# An antibody against a Desulfurococcaceae nucleotidyltransferase domain

The binder, an antibody Fv, covers a mostly helical surface where hydrophobic side chains lie among charged ones, many of them acidic. This surface belongs to a nucleotidyltransferase domain-containing protein from Desulfurococcaceae. All structures and binding outcomes here are computational predictions, and none has been measured.

Target sequence: MEKLELLKRWREFSLIVAKAAKEILRDSLKAVYVVGSIAEGKATVYSDIDIAIVVNSIELKNIDVAIDIKLKAEELGLPINTPLDIKIITEDEFRKYLGKIYRKAIEIQIDGKQQLSEHL

Starting antibody: VH: EVQLVESGGGLVQPGGSLRLSCAASGLTVSGSWLRWVRQAPGKGLEWVSLIDLNGSIDYADSVKGRFIISRHNSKNILYLQMNSLRAEDTAVYFCARWFPFLGGGVWGQGTAVTVSA VL: DIQLTQSPSFLSASVGDRVTITCRASQGIIRRLAWYQQKPGRAPKLLIYAAYYLKSGVPSRFSGSGSGTVFTLTISSLQPEDFATYYCQQSYDNSSTFGQGTKLEIK

Co-folded model of the target and the binder:
């Protein structure tokens, strides 16, 4: 099944999603994490690539923002059939979830850290 | 519930000014992509101005230098200051929450502006 | 600016008919095309985004297709509430140009 091959490439695809999120959200993006079964090392053929997009404003917690990010990621090379689950959460929510429903979280390092440093 | 309500339209002489307001509820104007779109009587939709999430602003060529988009964050209002008005500015003006790739997901009902002598 | 030209500008059809509206862009816009419905005196309503995807709450009789420069909106079986003006809109650049519209009227 092609899905398993896509799941193996989760690092590549989560990086594409993180770059897309940075382009859409700019300074409102605080972090991008892979969470769920992939982060816990428990992924199966039924798993999704669960991505938490951490933002500084509750107003950005919106399904249409997640759709916009996915659309941008597709233009950056994300396959349309990628088993992806994007959730947008606030910094406060991430702190509450860590160690609970997010038992592990793998932070995705993006060019935004370098670009942000160059702009400061 | 997300709502956008425009106001400030009316009849004005050519060369005059009006300020349109878009009052938002269920969203914060400082945390949103927002646009003004207009529609002349019997005509199609025409974008007018935008303010993006980071406060970057752009205008249609037909209104550059005459119209000023702004927002008042504590009042949660988006404004369109319209100066040096012309007959061709006659339209219903909509404000909308705009997603960069998806488009206009939430619209107000519009406010009518008539520019005539 | 990217120009969008819709055809036809006016369409007369009956309830139950299948109709297709075409939008042509002056340059490639990938899949960055949306379709809106507007009834008289009302704000536009987003139907289709990214050429294909149905906005939540929009009936499945609406569908979109195309990429690059030519895009279509199809209504498979017209209902009385579908008589309206339809606009395409590009999101490829900041100008977010609209097509001139297609008025769909009851025959």
């Amino acid at each position: 099944m092609e899905k398993l091959e896509l799941l193996k490439r989760w690092r590549e695809f989560s990086l594409i999603v993180a770059k897309a999120a940075k382009e859409i959200l700019r300074d409102s993006l605080k972090a991008v994490y892979v969470v769920g079964s992939i982060a816990e090392g428990k992924a199966t053929v039924y798993s999704d690539i669960d991505i938490a997009i951490v933002v500084n404003s509750i107003e950005l917690k919106n399904i249409d923002v997640a759709i916009d990010i996915k659309l941008k990621a597709e233009e950056l090379g994300l396959p349309i059939n990628t088993p992806l689950d994007i959730k947008i959460i606030t910094e406060d929510e991430f702190r509450k979830y860590l160690g609970k429903i997010y038992r592990k979280a793998i932070e995705i390092q993006i060019d935004g850290k370098q670009q942000l440093s160059e702009h400061l | 519930e997300v709502q956008l309500v425009e106001s400030g339209g009316g009849l004005v002489q050519p060369g005059g000014s009006l300020r349109l307001s878009c009052a938002a509820s269920g969203l914060t104007v400082s945390g949103s992509w927002l646009r003004w779109v207009r529609q002349a009587p019997g005509k199609g939709l025409e974008w007018v101005s935008l303010i993006d999430l980071n406060g970057s602003i752009d205008y249609a060529d037909s209104v550059k230098g005459r119209f000023i988009i702004s927002r008042h964050n504590s009042k949660n209002i988006l404004y369109l200051q319209m100066n040096s008005l012309r007959a061709e500015d006659t339209a219903v003006y909509f404000c909308a929450r705009w997603f960069p790739f998806l488009g206009g997901g939430v619209w107000g009902q519009g406010t009518a502006v008539t520019v005539s002598a | 600016d990217i120009q969008l030209t819709q055809s036809p500008s006016f369409l007369s059809a009956s309830v139950g008919d299948r109709v297709t509206i075409t939008c042509r862009a002056s340059q490639g816009i990938i899949r960055r095309l949306a379709w809106y419905q507007q009834k008289p005196g009302r704000a536009p309503k987003l139907l289709i985004y990214a050429a294909y995807y149905l906005k939540s709450g929009v009936p499945s009789r609406f569908s979109g297709s195309g990429s690059g420069t030519v895009f279509t909106l199809t209504i498979s079986s017209l209902q009385p509430e579908d008589f309206a003006t339809y606009y395409c809109q590009q999101s490829y650049d900041n100008s977010s140009t609209f097509g001139q519209g297609t008025k769909l009227e009851i025959k």

Numbering runs sequentially along each chain. Antibody residues are labelled heavy or light, and the rest belong to the target. Each step modifies the best design so far and is compared with it.

## CDR-H3 and CDR-L1

Step 1 changes heavy F to L at position 99 and F to P at position 101, both in CDR-H3. Heavy F99 rests on D64 and V65, while heavy F101 contacts I24, L71 and K72 and both packs against and backbone hydrogen-bonds to D68. Computed binding goes down sharply, and no reliable pose emerges. Proline cannot donate a backbone hydrogen bond and may distort the loop, though either mutation could be responsible.

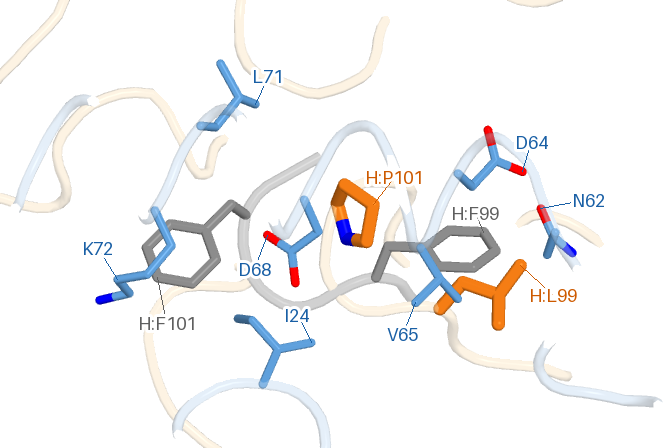
Heavy F to L at 99 and F to P at 101 near V65, D68 and L71, with old side chains gray, new ones orange and target residues blue. In every panel, a dashed line is a polar contact in that particular model; the discussion ignores those that don't recur across predictions.

Step 2 changes heavy F to W at position 99, over D64 and V65, and light I to V at position 30, which grazes E75 from CDR-L1. The pair is predicted to weaken binding. Tryptophan also reaches N62, but valine makes no lasting contact and heavy T28 loses its backbone hydrogen bond to E59. The larger ring may shift the fit.

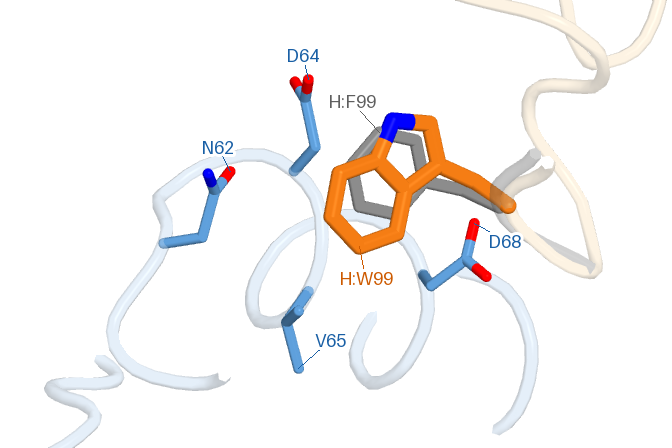
Heavy F to W at 99 beside N62, D64 and V65.

Step 3 changes heavy L to R at position 102 and light R to V at position 32. The CDR-H3 leucine lies against D64 and I67, its backbone bonding to D68. The CDR-L1 arginine forms a salt bridge with E75, close to the like-charged K72. Computed binding falls steeply, and the model finds no dependable placement. Losing hydrophobic packing and a charge pair together may be too costly.

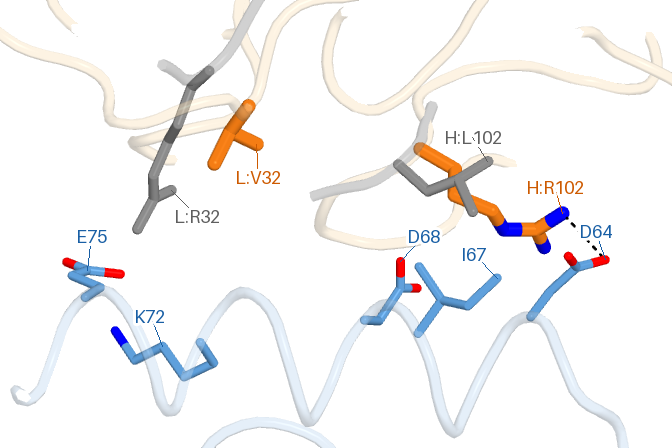
Heavy L to R at 102 and light R to V at 32 near I67, D68 and E75.

## CDR-H1 and the edge around E59

Step 4 changes heavy T to S at position 28 and light I to K at position 30. The threonine packs on E59 and hydrogen-bonds to it through side chain and backbone; the isoleucine just brushes E75. Computed binding goes up, and both mutations carry forward. Serine keeps only the packing in this model, lysine still only brushes E75, and heavy P100 gains contact with I24. Positive charge may suit the acidic surroundings, but the contacts offer no clear explanation.

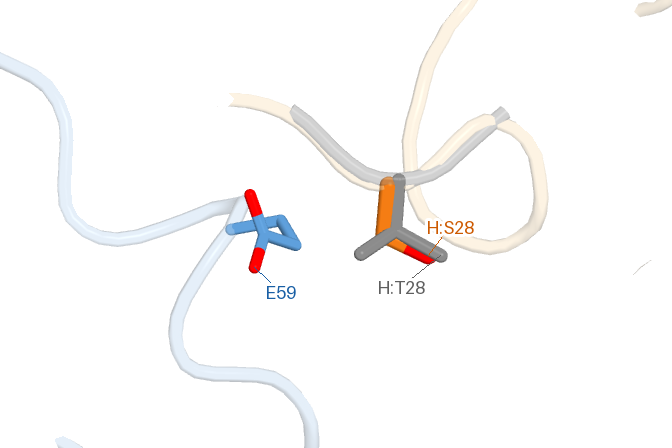
Heavy T to S at 28 beside E59.

Step 5 changes heavy G to K at position 31, where glycine scarcely reaches L60. Predicted binding stays about level, so glycine remains. Lysine spreads across S57, E59 and L60, perhaps paying as much in lost flexibility and hydration as it gains in contact.

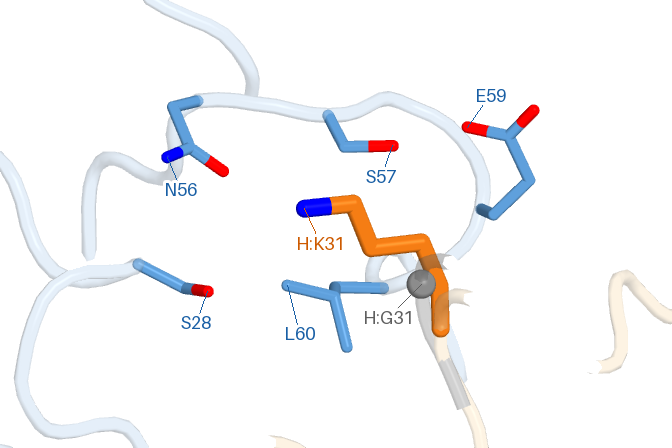
Heavy G to K at 31 beside S57, E59 and L60.

Step 6 changes heavy L to K at position 27, which has only marginal contact with E59. Computed binding hardly moves, and the mutation is set aside. Lysine hydrogen-bonds to the backbone of K61, and heavy R97 to that of E59. Such bonds may simply replace bonds to water.

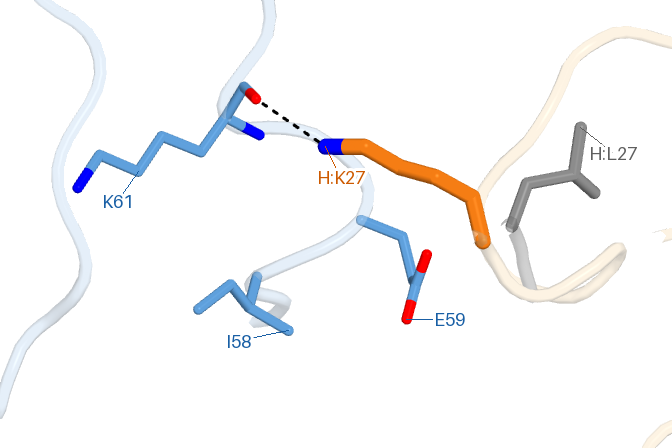
Heavy L to K at 27 near E59 and K61.

## The helix from D68 to E75

Step 7 changes heavy P to R at position 100 and light R to H at position 32. The CDR-H3 proline sits against I24 and D68, and the arginine pairs with E75. Predicted binding weakens. Heavy R100 makes a backbone hydrogen bond to D68, and light H32 hydrogen-bonds to E75. However, heavy L102 leaves I67 and light A50 leaves L71. A less rigid loop or the missing salt bridge could explain the decline.

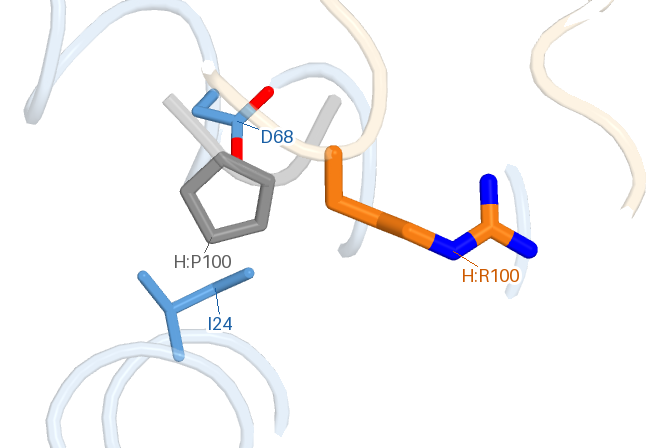
Heavy P to R at 100 beside I24 and D68.

Step 8 changes heavy L to I at position 27, at the fringe of E59, and light R to G at position 31, which forms a salt bridge with E74 from CDR-L1. Computed binding goes down. Isoleucine is as peripheral as leucine, while glycine has no steady partner, making the lost bridge the likelier cause.

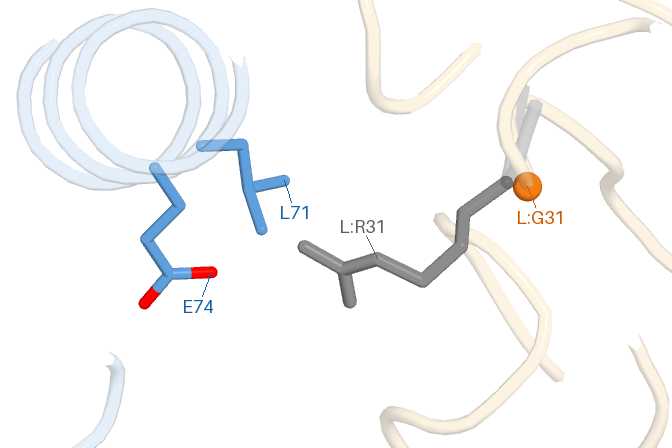
Light R to G at 31 near L71 and E74.

Step 9 changes heavy F to L at position 101. The ring now lies across D68, L71, K72 and E75, with a backbone hydrogen bond to D68. This mutation is predicted to strengthen binding and joins the best design so far. Leucine retains that bond and the packing on L71 and K72. Although it touches less, a smaller hydrophobic group may fit more easily among the charged side chains.

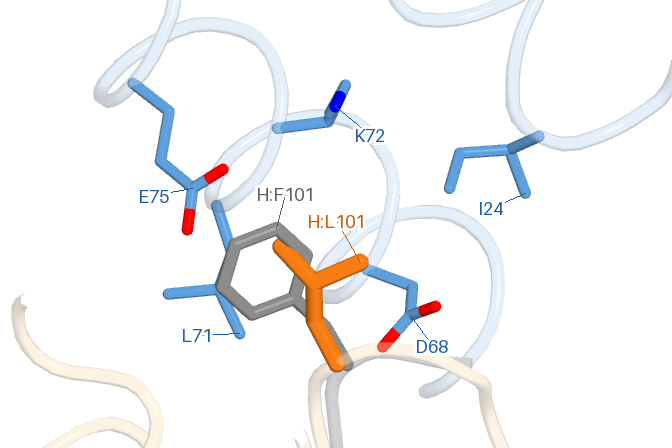
Heavy F to L at 101 beside D68, L71, K72 and E75.

Step 10 changes light R to I at position 32, the partner of E75 and neighbour of K72. Computed binding drops. Isoleucine holds no contact, and light Y53 loses a hydrogen bond to E74. Because this mutation comes alone, it suggests that arginine's attraction to E75 outweighs its repulsion from K72.

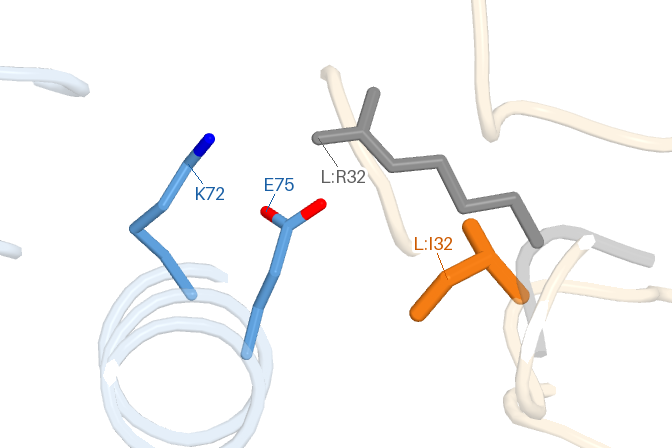
Light R to I at 32 near K72 and E75.

## CDR-H2 and the surrounding loops

Step 11 changes heavy D to K at position 52, a CDR-H2 residue without steady target contact, and heavy F to Y at position 99, over D64 and V65. Together they are predicted to weaken binding. Lysine also finds no partner, and tyrosine packs as phenylalanine did, so the contacts leave the result unexplained.

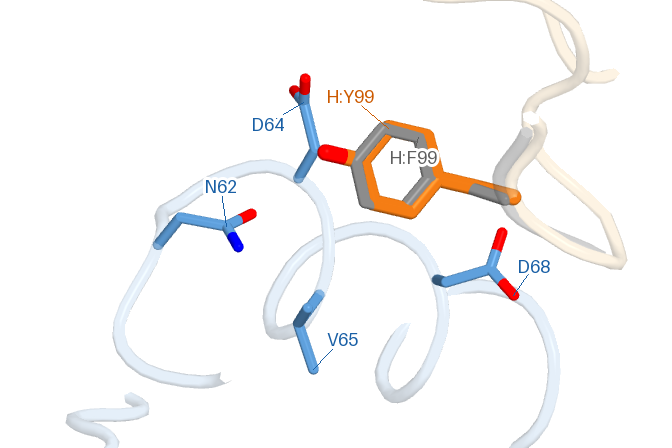
Heavy F to Y at 99 beside D64 and V65.

Step 12 changes heavy G to K at position 26, which skims E59, and light R to D at position 31, the partner of E74. The predicted loss of binding is large. Lysine remains marginal and aspartate makes no stable contact. Replacing attraction to E74 with a like charge probably contributes, although losing glycine may also strain CDR-H1.

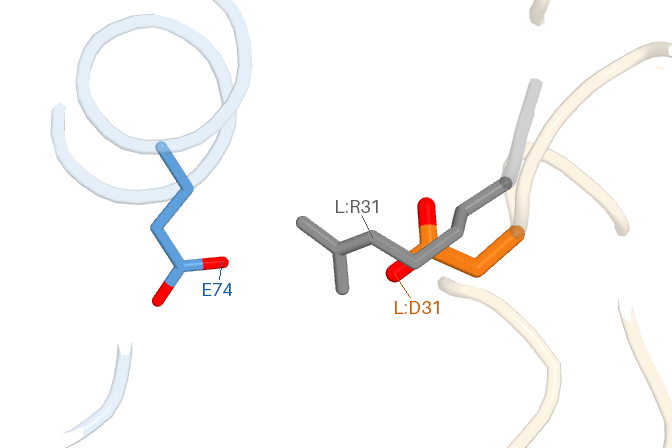
Light R to D at 31 near E74.

Step 13 changes heavy N to L at position 54, lightly touching R26 from CDR-H2, and light R to Y at position 32, paired with E75. Computed binding goes far down. Leucine packs against R26, and tyrosine both packs against and hydrogen-bonds to E75. Neutral contacts seem a poor substitute for the salt bridge, though leucine may share the cost.

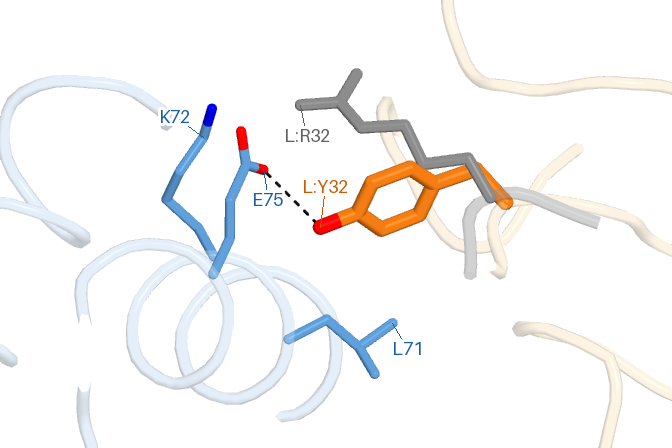
Light R to Y at 32 beside L71, K72 and E75.

Step 14 changes heavy F to H at position 99, on D64 and V65, and light K to N at position 30, at the edge of E75. Predicted binding weakens greatly, with no trustworthy pose to inspect. A more polar ring may cover V65 poorly, and asparagine removes a potentially useful positive charge.

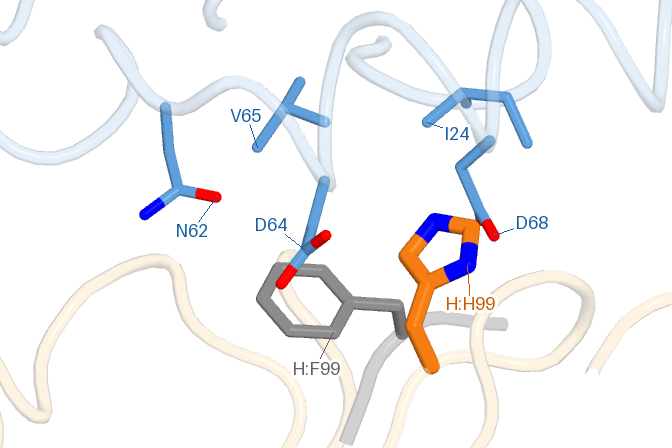
Heavy F to H at 99 near D64 and V65, with the variant superimposed on the earlier design's pose.

Step 15 changes heavy G to Y at position 31 and heavy N to D at position 54. Glycine only grazes E59 and L60, as asparagine does R26. Computed binding goes up, and both mutations are kept. Tyrosine covers S57, E59 and L60, while aspartate forms a salt bridge with R26. These additions plausibly outweigh the contact lost between heavy W33 and L60, but their separate contributions are unknown.

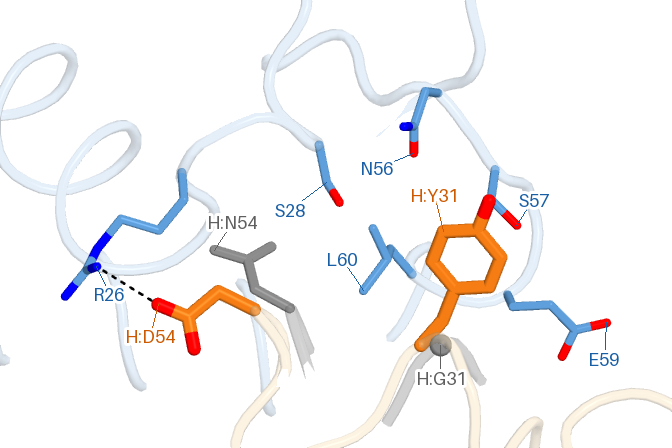
Heavy G to Y at 31 and N to D at 54 near R26, S57, E59 and L60.

## The whole interface

The best design overall combines steps 4, 9 and 15: heavy S28, Y31, D54 and L101, with light K30. Its interface is modelled with confidence, and it is predicted to bind far more strongly than the start.

Final antibody: VH: EVQLVESGGGLVQPGGSLRLSCAASGLSVSYSWLRWVRQAPGKGLEWVSLIDLDGSIDYADSVKGRFIISRHNSKNILYLQMNSLRAEDTAVYFCARWFPLLGGGVWGQGTAVTVSA VL: DIQLTQSPSFLSASVGDRVTITCRASQGIKRRLAWYQQKPGRAPKLLIYAAYYLKSGVPSRFSGSGSGTVFTLTISSLQPEDFATYYCQQSYDNSSTFGQGTKLEIK

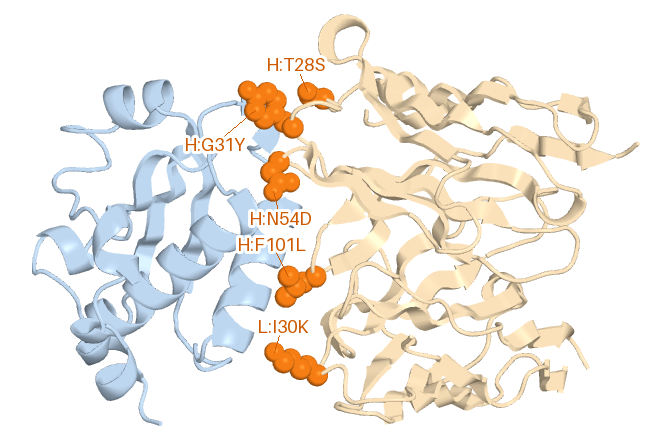
The final complex, with the target pale blue, the binder pale orange and side chains that differ from the start as orange spheres.

The predictions favor a hydrophobic CDR-H3 against the helix from D64 to K72: phenylalanine at heavy 99, proline at 100, and leucines at 101 and 102 whose backbones bond to D68. Every alternative at 99 fares worse, though always alongside another mutation. Heavy W33 and L53 cover I24, V65, L25 and L60, while light Y49, A50 and Y53 cover I67 and L71; these supporting residues are untested.

Around this core, the predictions favor complementary charges: light R31 for E74, light R32 for E75 and heavy D54 for R26, the last gained together with an aromatic ring at heavy 31. Light K55, also untested, pairs with D64. They argue against proline at heavy 101, charge at heavy 100 or 102 and removal of either light arginine, with the clearest evidence at light 32. Extra contacts alone do not assure stronger computed binding on this surface.